Researcher: The target is the very short patch repair endonuclease from Pseudomonadota.

Target sequence: MDVVDAATRSRMMSGIRSANTKPEMIVRRYLHARGFRYRLHVRALPGSPDLVLPKYKVAVFVHGCFWHRHEGCRYATTPASNADRWKLKFDSNTARDARNASMLTAAGWRIIVVWECELKRDPEERLGSLVCEIVSRNGGNSLQSSEYQIQTYC

Starting nanobody sequence: EVQLVESGGGLVQPGGSLRLSCAASGFDISEYANSWVRQAPGKGLEWIGTIFVDGSTYYNPSLKSLVTISRDNSKNTLYLQMNSLRAEDTATYYCAAHKLIRSGPIIYGEGYWGQGTTVTVSS

Backbone model:
């Protein structure tokens, strides 16, 4: 049974993460500082991705580990109280995530998942790898010098 | 040998109905998620709906009342029924048979696409 876990879970989902900044804002600022152009909250796309980068046909989801069931993660716990009801909620969420992914990929989008725990543990490492993941599928044409420098680090 | 071929497109009047077919050959369509997507002239791909391996169906909320996806496994064929068609439904319609591939944090689709069938809704 895990009563403290419930309080901890609430804090993880409330934005007590880093410098009072939502994980989405951490990702947005990092990409913006490096010259990436993105759209926010595109509701016409399945799952309403947190960020959409049309140039790369990439949809980025910043997932809370509790709700989206990050496998093997200390934050993806199940509350002891009402465990059966929580399991149904979690199964519904993961099924919805899988459906949204299938629908997005059918429309030609690549999906990149950034877990909140990754941003908590080592934001610079995760955000650096995110940049590499975004640009790895660029059509191979030469781009502005800043993008060239990013590909070089990868 | 492996292909998906859409058929049933053409000219239809506003308010009309049309059924598109997507015949698969060289593989078993029932082992994949199957989707219909469309592309209106000058626009990007728009997802219409998906039927999953277990038979459950999901639709773009803006199209949900106008379309029905079904699959006949004995004919290895996917269908799209469209009703109450409007001029804005003019597009090339594609079917797909696809699976999700997860490579670390990256998720993408793998599978087969048809070459499309054109539907024109015009008075």
């Amino acid at each position: 049974m895990d009563v403290v876990d419930a309080a901890t879970r609430s804090r993880m989902m409330s934005g007590i993460r880093s410098a009072n900044t939502k994980p989405e804002m951490i990702v947005r600022r990092y990409l913006h500082a490096r010259g990436f152009r993105y759209r926010l909250h595109v509701r016409a796309l399945p799952g309403s991705p947190d960020l959409v980068l049309p140039k790369y046909k990439v949809a980025v989801f910043v997932h809370g580990c509790f709700w989206h069931r990050h496998e093997g993660c200390r934050y993806a716990t199940t509350p002891a109280s009402n465990a059966d009801r929580w399991k149904l909620k979690f199964d519904s969420n993961t099924a919805r995530d899988a459906r949204n992914a299938s629908m997005l990929t059918a429309a030609g989008w690549r999906i990149i998942v950034v877990w909140e725990c990754e941003l908590k543990r080592d934001p610079e490492e995760r955000l650096g790898s995110l940049v590499c993941e975004i640009v790895s599928r660029n059509g191979g044409n030469s781009l502005q010098s800043s993008e060239y420098q990013i590909q070089t680090y990868c | 040998e492996v292909q998906l071929v859409e058929s049933g497109g053409g000219l239809v009047q506003p308010g009309g109905s049309l059924r598109l077919s997507c015949a698969a050959s060289g593989f078993d369509i029932s082992e994949y998620a199957n989707s219909w997507v469309r592309q209106a002239p000058g626009k990007g791909l728009e997802w219409i709906g998906t039927i999953f391996v277990d038979g459950s169906t999901y639709y773009n909320p803006s199209l949900k009342s106008l379309v029905t996806i079904s699959r006949d496994n004995s004919k290895n064929t996917l269908y799209l029924q469209m009703n109450s068609l409007r001029a804005e439904d003019t597009a090339t319609y594609y079917c797909a048979a696809h699976k999700l591939i997860r490579s670390g944090p990256i998720i993408y689709g793998e599978g087969y696409w048809g070459q499309g069938t054109t539907v024109t809704v015009s008075s």

Modeller: Every structure and every effect on binding here is a computed prediction, not a measurement.

Researcher: What happens with Ala33Gly and Leu100Pro in the binder?

Modeller: Ala33 in CDR1 grazes target Ser102, and Leu100 in CDR3 rests against the target helix at Ala101, Ser102 and Thr105. The pair is predicted to be strongly deleterious, with no reliable binding pose. Glycine loosens a backbone and proline constrains it, so either could disturb the loops.

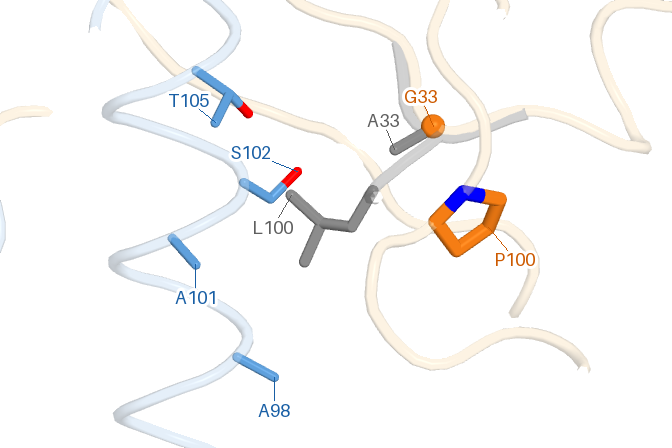
Leu100Pro and Ala33Gly overlaid on the parent's pose, with old side chains gray, new ones orange, and target Ala98, Ala101, Ser102 and Thr105 blue. These views use one predicted model apiece and draw its polar contacts as dashes; only those that persist from model to model count as bonds in the text.

Researcher: And Tyr58Gln with Tyr108Leu?

Modeller: Tyr58 in CDR2 lies against target Arg99 and Met103, while Tyr108 in CDR3 brushes target Thr105 and Arg110. The modelled interaction gets much weaker, and the binder's placement becomes uncertain. Losing the ring over the helix may matter, but neither edit is isolated.

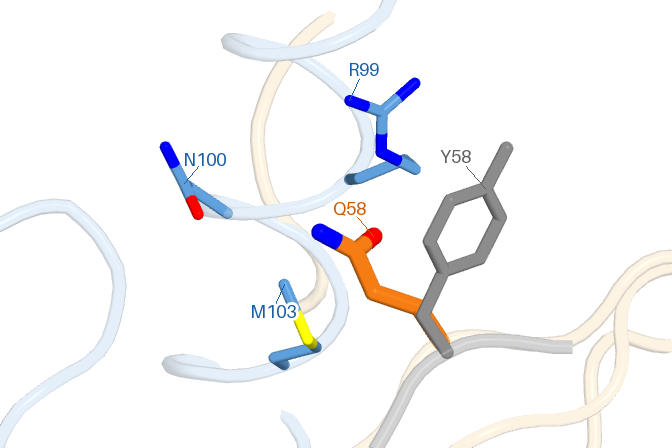
Tyr58Gln overlaid on the parent's pose, beside target Arg99, Asn100 and Met103.

Researcher: What about Leu100Gln alone?

Modeller: This replaces the leucine touching target Ala101, Ser102 and Thr105. It is expected to hurt badly, and no dependable complex emerges. Glutamine is similar in size but polar, which suggests that this patch prefers a hydrophobic partner.

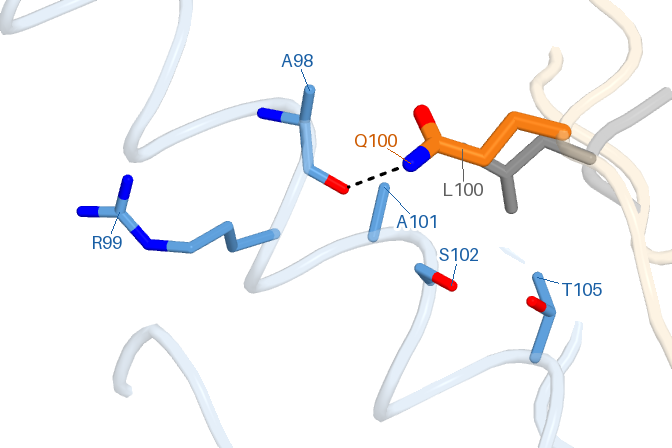
Leu100Gln near target Ala98, Ala101, Ser102 and Thr105.

Researcher: How do Leu100Tyr and Pro105Leu fare?

Modeller: Besides that same leucine, this changes CDR3's Pro105, whose backbone hydrogen-bonds to the backbone of target Val113. The predicted effect is strongly negative, leaving the pose unresolved. Tyrosine may be too bulky against the helix, though removing proline could also alter the loop.

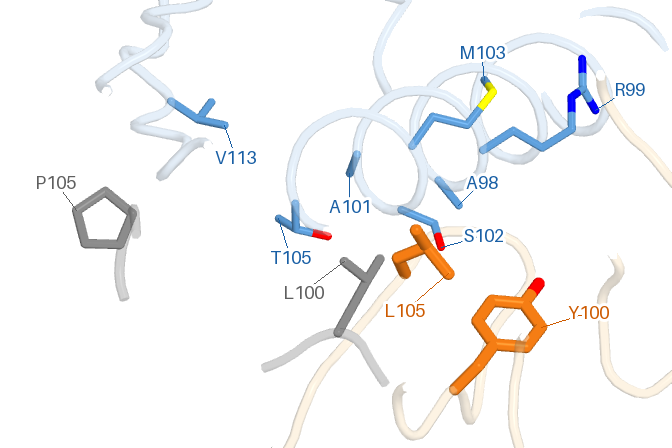
Pro105Leu and Leu100Tyr overlaid on the parent's pose, with target Ala101, Ser102, Thr105 and Val113.

Researcher: What does Ser35Val do?

Modeller: Ser35 in CDR1 only just reaches target Ala106. The modelled interaction gets far weaker, with no trustworthy pose. Such a light contact hardly explains this; perhaps the branched valine crowds neighbouring binder residues.

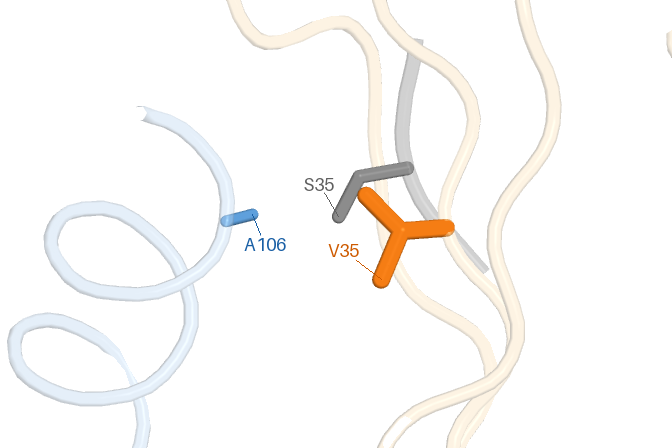
Ser35Val beside target Ala106.

Researcher: And Phe52Leu with Tyr58Phe?

Modeller: Both CDR2 rings touch target Arg99, with Phe52 also meeting target Ser102 and Tyr58 meeting target Met103. The variant is predicted to be highly deleterious and cannot be placed reliably. It loses a ring at one site and a hydroxyl at the other, and either could contribute.

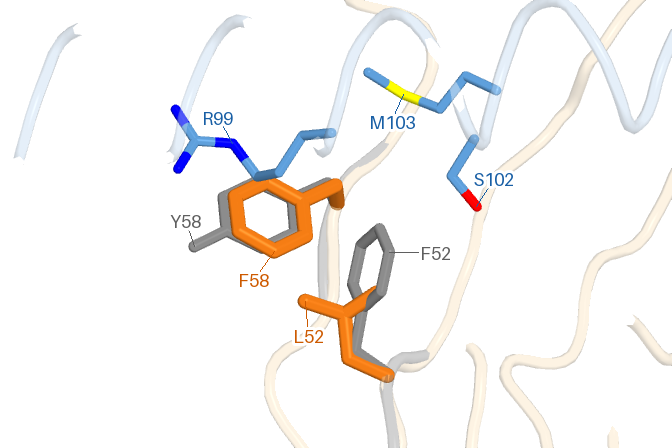
Phe52Leu and Tyr58Phe overlaid on the parent's pose, with target Arg99, Ser102 and Met103.

Researcher: What about Phe52Ser with Ile106Phe?

Modeller: Phe52 covers target Arg99 and Ser102, and Ile106 in CDR3 leans on target Glu133. Together the edits are expected to hurt greatly, and no clear binding mode remains. Serine probably leaves the helix uncovered, although extra bulk in CDR3 may also interfere.

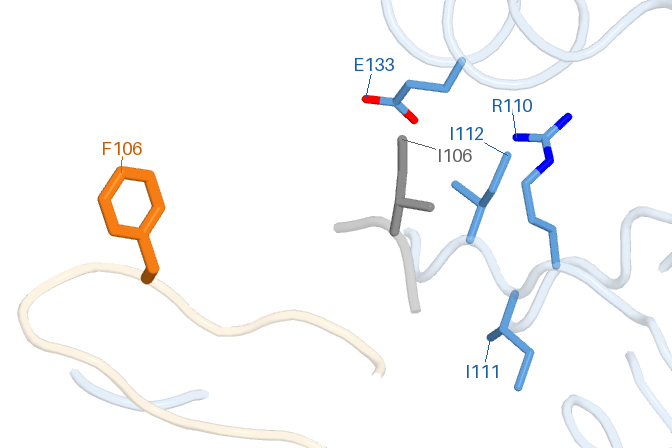
Ile106Phe overlaid on the parent's pose, near target Arg110, Ile111, Ile112 and Glu133.

Researcher: And Thr50Gln with Ile106Met?

Modeller: Thr50 in CDR2 contacts target Met103, and Ile106 contacts target Glu133. The predicted effect is large and negative, with the binder's position uncertain. Both edits swap a compact, branched side chain for a longer, flexible one, which may fit poorly at either site.

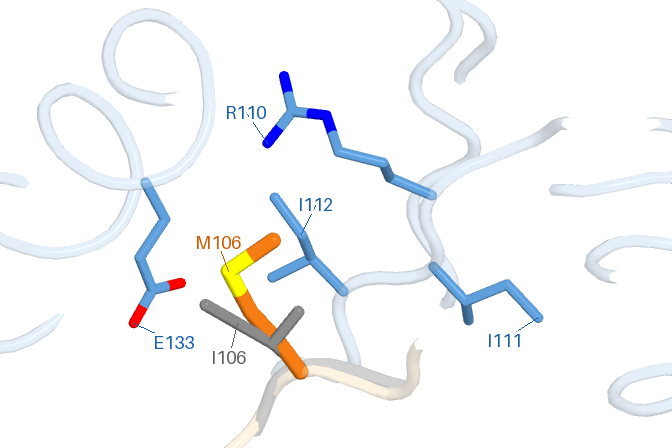
Ile106Met near target Arg110, Ile111, Ile112 and Glu133.

Researcher: How does Thr50Ser compare?

Modeller: It trims a methyl group from the threonine touching target Met103. The edit is predicted to be neutral, so the parent sequence is still the starting one. Serine keeps that contact, and binder His98 gains a hydrogen bond to target Ser102. The methyl appears dispensable.

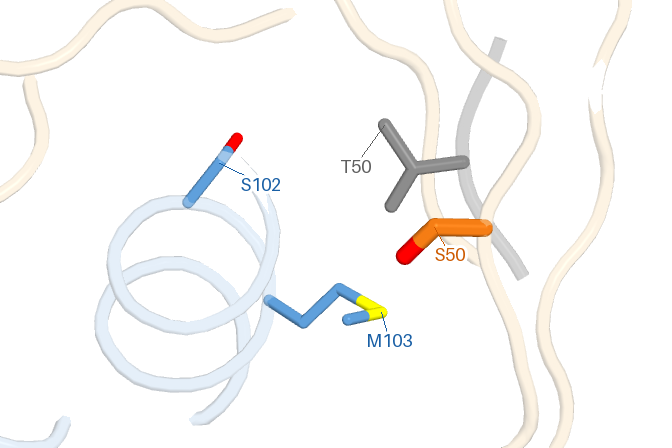
Thr50Ser with target Ser102 and Met103.

Researcher: What happens with Ser35Pro and Phe52Leu?

Modeller: Ser35 lightly touches target Ala106, while Phe52 sits against target Arg99 and Ser102. The modelled interaction gets much weaker, without a credible pose. Proline could disrupt the binder's backbone and, like valine, removes the serine hydroxyl, but the lost ring may share the responsibility.

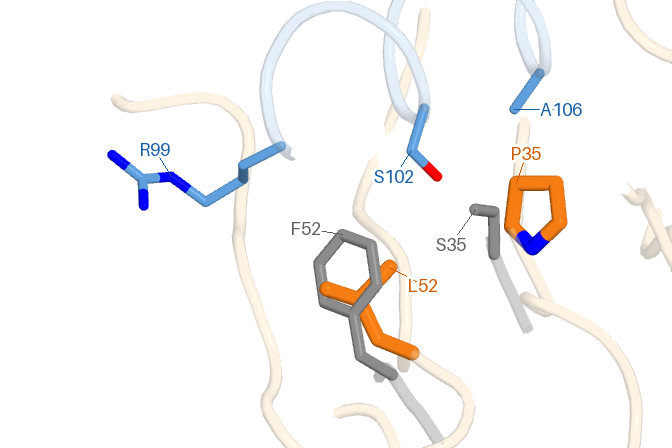
Phe52Leu and Ser35Pro with target Arg99, Ser102 and Ala106.

Researcher: And Ile101Lys with Pro105Ser?

Modeller: In CDR3, Ile101 has no persistent target contact, and Pro105 makes the backbone bond to target Val113. The pair is predicted to be beneficial, and this variant becomes the parent sequence. Ser105 keeps the backbone bond and adds a hydrogen bond to target Arg126, while binder Leu100 loses touch with target Thr105. The new bond is a plausible reason, but Lys101 could contribute despite making no lasting contact.

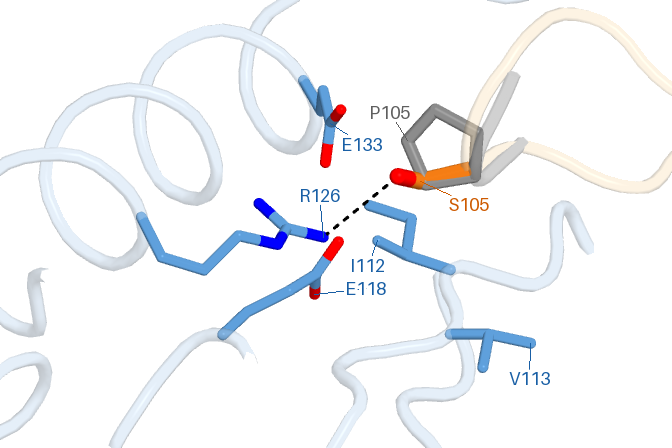
Pro105Ser with target Ile112, Val113, Glu118, Arg126 and Glu133.

Researcher: What does Phe52Leu do by itself?

Modeller: In this parent sequence, Phe52 spans target Arg99, Ser102 and Met103. The edit is expected to hurt and is not kept. Of those three, leucine reaches only Arg99, and binder Leu100 trades target Ala98 for Thr105. The broad ring seems to cover the helix better.

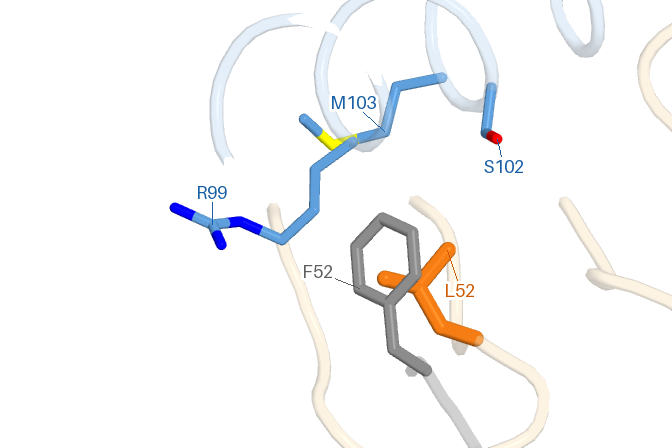
Phe52Leu beside target Arg99, Ser102 and Met103.

Researcher: How about Ser105Val with Gly109Ala?

Modeller: Ser105 bonds to target Val113 and Arg126, and Gly109, also in CDR3, skims target Thr105. The modelled interaction gets stronger, and both edits join the parent sequence. Val105 gives up the bond to target Arg126 but keeps the backbone bond and nestles against target Val113. Ala109 now sits against target Thr105. Added nonpolar contact may outweigh the lost hydrogen bond, though neither edit can be credited alone.

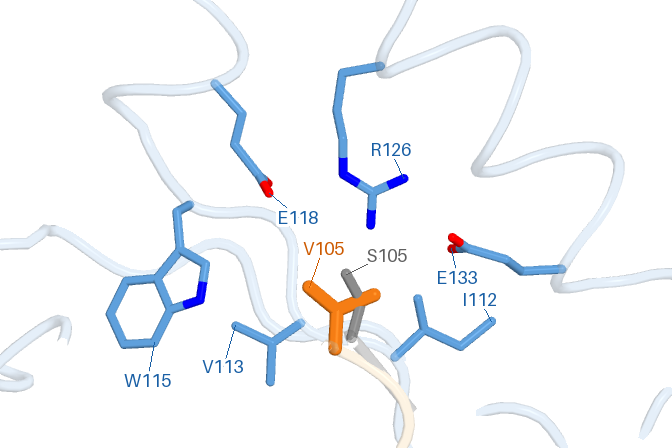
Ser105Val near target Ile112, Val113, Trp115 and Arg126.

Researcher: And Thr50Ile with Phe52Arg?

Modeller: Both old residues touch target Met103, and Phe52 also meets target Arg99 and Ser102. The predicted effect is sharply negative, with no settled pose. The new arginine may be repelled by target Arg99, and isoleucine may crowd a site where serine suffices.

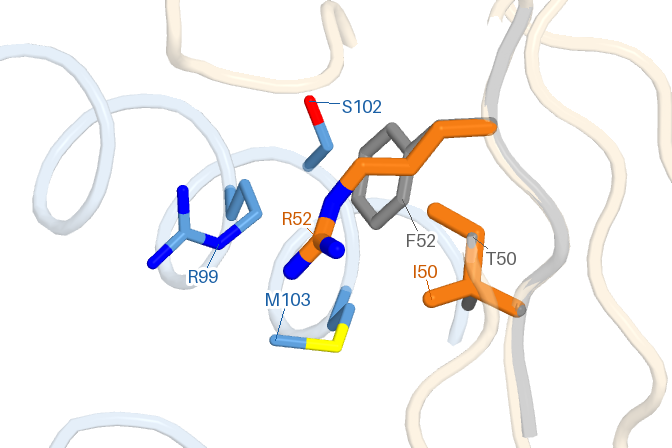
Phe52Arg and Thr50Ile overlaid on the parent's pose, with target Arg99, Ser102 and Met103.

Researcher: What about Phe52Val?

Modeller: This replaces the ring lying across target Arg99, Ser102 and Met103. It is predicted to be strongly deleterious, and the complex is no longer well defined. Valine is shorter than leucine and fares worse in the same parent sequence, consistent with a need for reach and surface area.

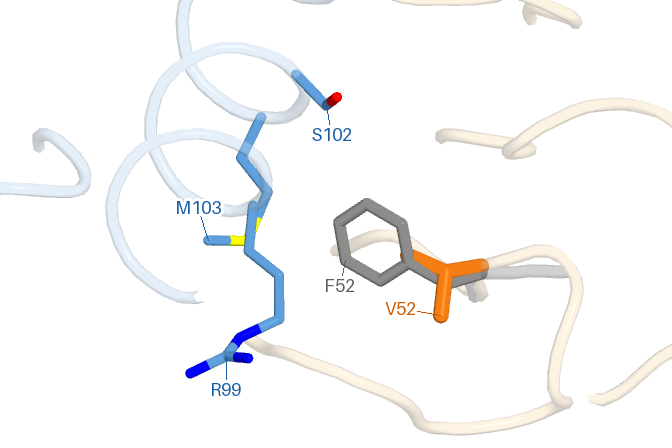
Phe52Val beside target Arg99, Ser102 and Met103.

Researcher: And Arg102Tyr?

Modeller: Binder Arg102, in CDR3, has no consistent contact with the target. The edit is expected to help and enters the parent sequence. Tyrosine makes no consistent contact either, so the contacts do not explain the gain.

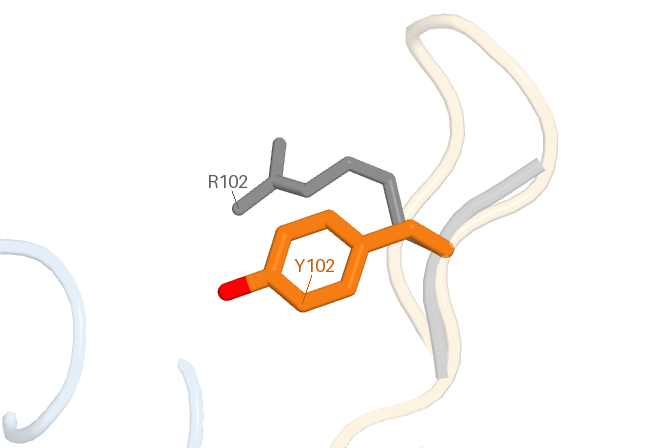
Arg102Tyr, with no target residue close enough to be drawn.

Researcher: Which variant ranks best overall?

Modeller: The one carrying Ile101Lys, Arg102Tyr, Pro105Val and Gly109Ala. Its modelled interaction is far stronger than the starting design's, and its interface is predicted with confidence.

Its sequence: EVQLVESGGGLVQPGGSLRLSCAASGFDISEYANSWVRQAPGKGLEWIGTIFVDGSTYYNPSLKSLVTISRDNSKNTLYLQMNSLRAEDTATYYCAAHKLKYSGVIIYAEGYWGQGTTVTVSS

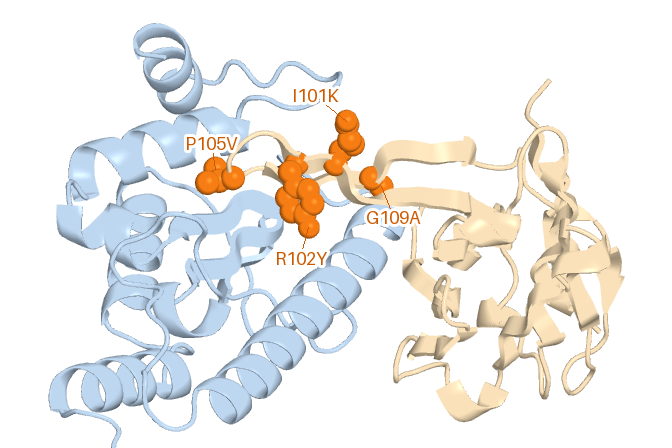
The whole final complex, with the target pale blue, the binder pale orange, and side chains that differ from the start as orange spheres.

Researcher: What does this target want from a binder?

Modeller: The predictions favor aromatic and hydrophobic cover for the target helix from Ala98 to Ala107. Binder Phe52 and Leu100 have the clearest support, since single edits at either weaken the modelled interaction. Binder Trp47, Tyr58 and a small threonine or serine at position 50 gather around target Met103, with Tyr58 also hydrogen-bonding to target Arg99. Binder His98 meets target Ser102 and Ala106, and framework Val37 and Leu45 meet target Ala107, though no variant tests these three or Trp47.

They also favor CDR3 running along the target strand, with backbone bonds from binder Val105 and Ile107 to target Val113 and Ile111 respectively, and binder Ile106 against target Glu133. Compact nonpolar side chains at binder positions 105 and 109 are favored as a pair, and tyrosine is preferred to arginine at 102.

In the binder, the predictions argue against smaller side chains at 52, glutamine at 100 and valine at 35. Proline at 35 or 100, tyrosine at 100, arginine at 52, larger residues at 50 and replacements for Tyr58 or Ile106 also look unfavorable, but that evidence comes only from paired edits.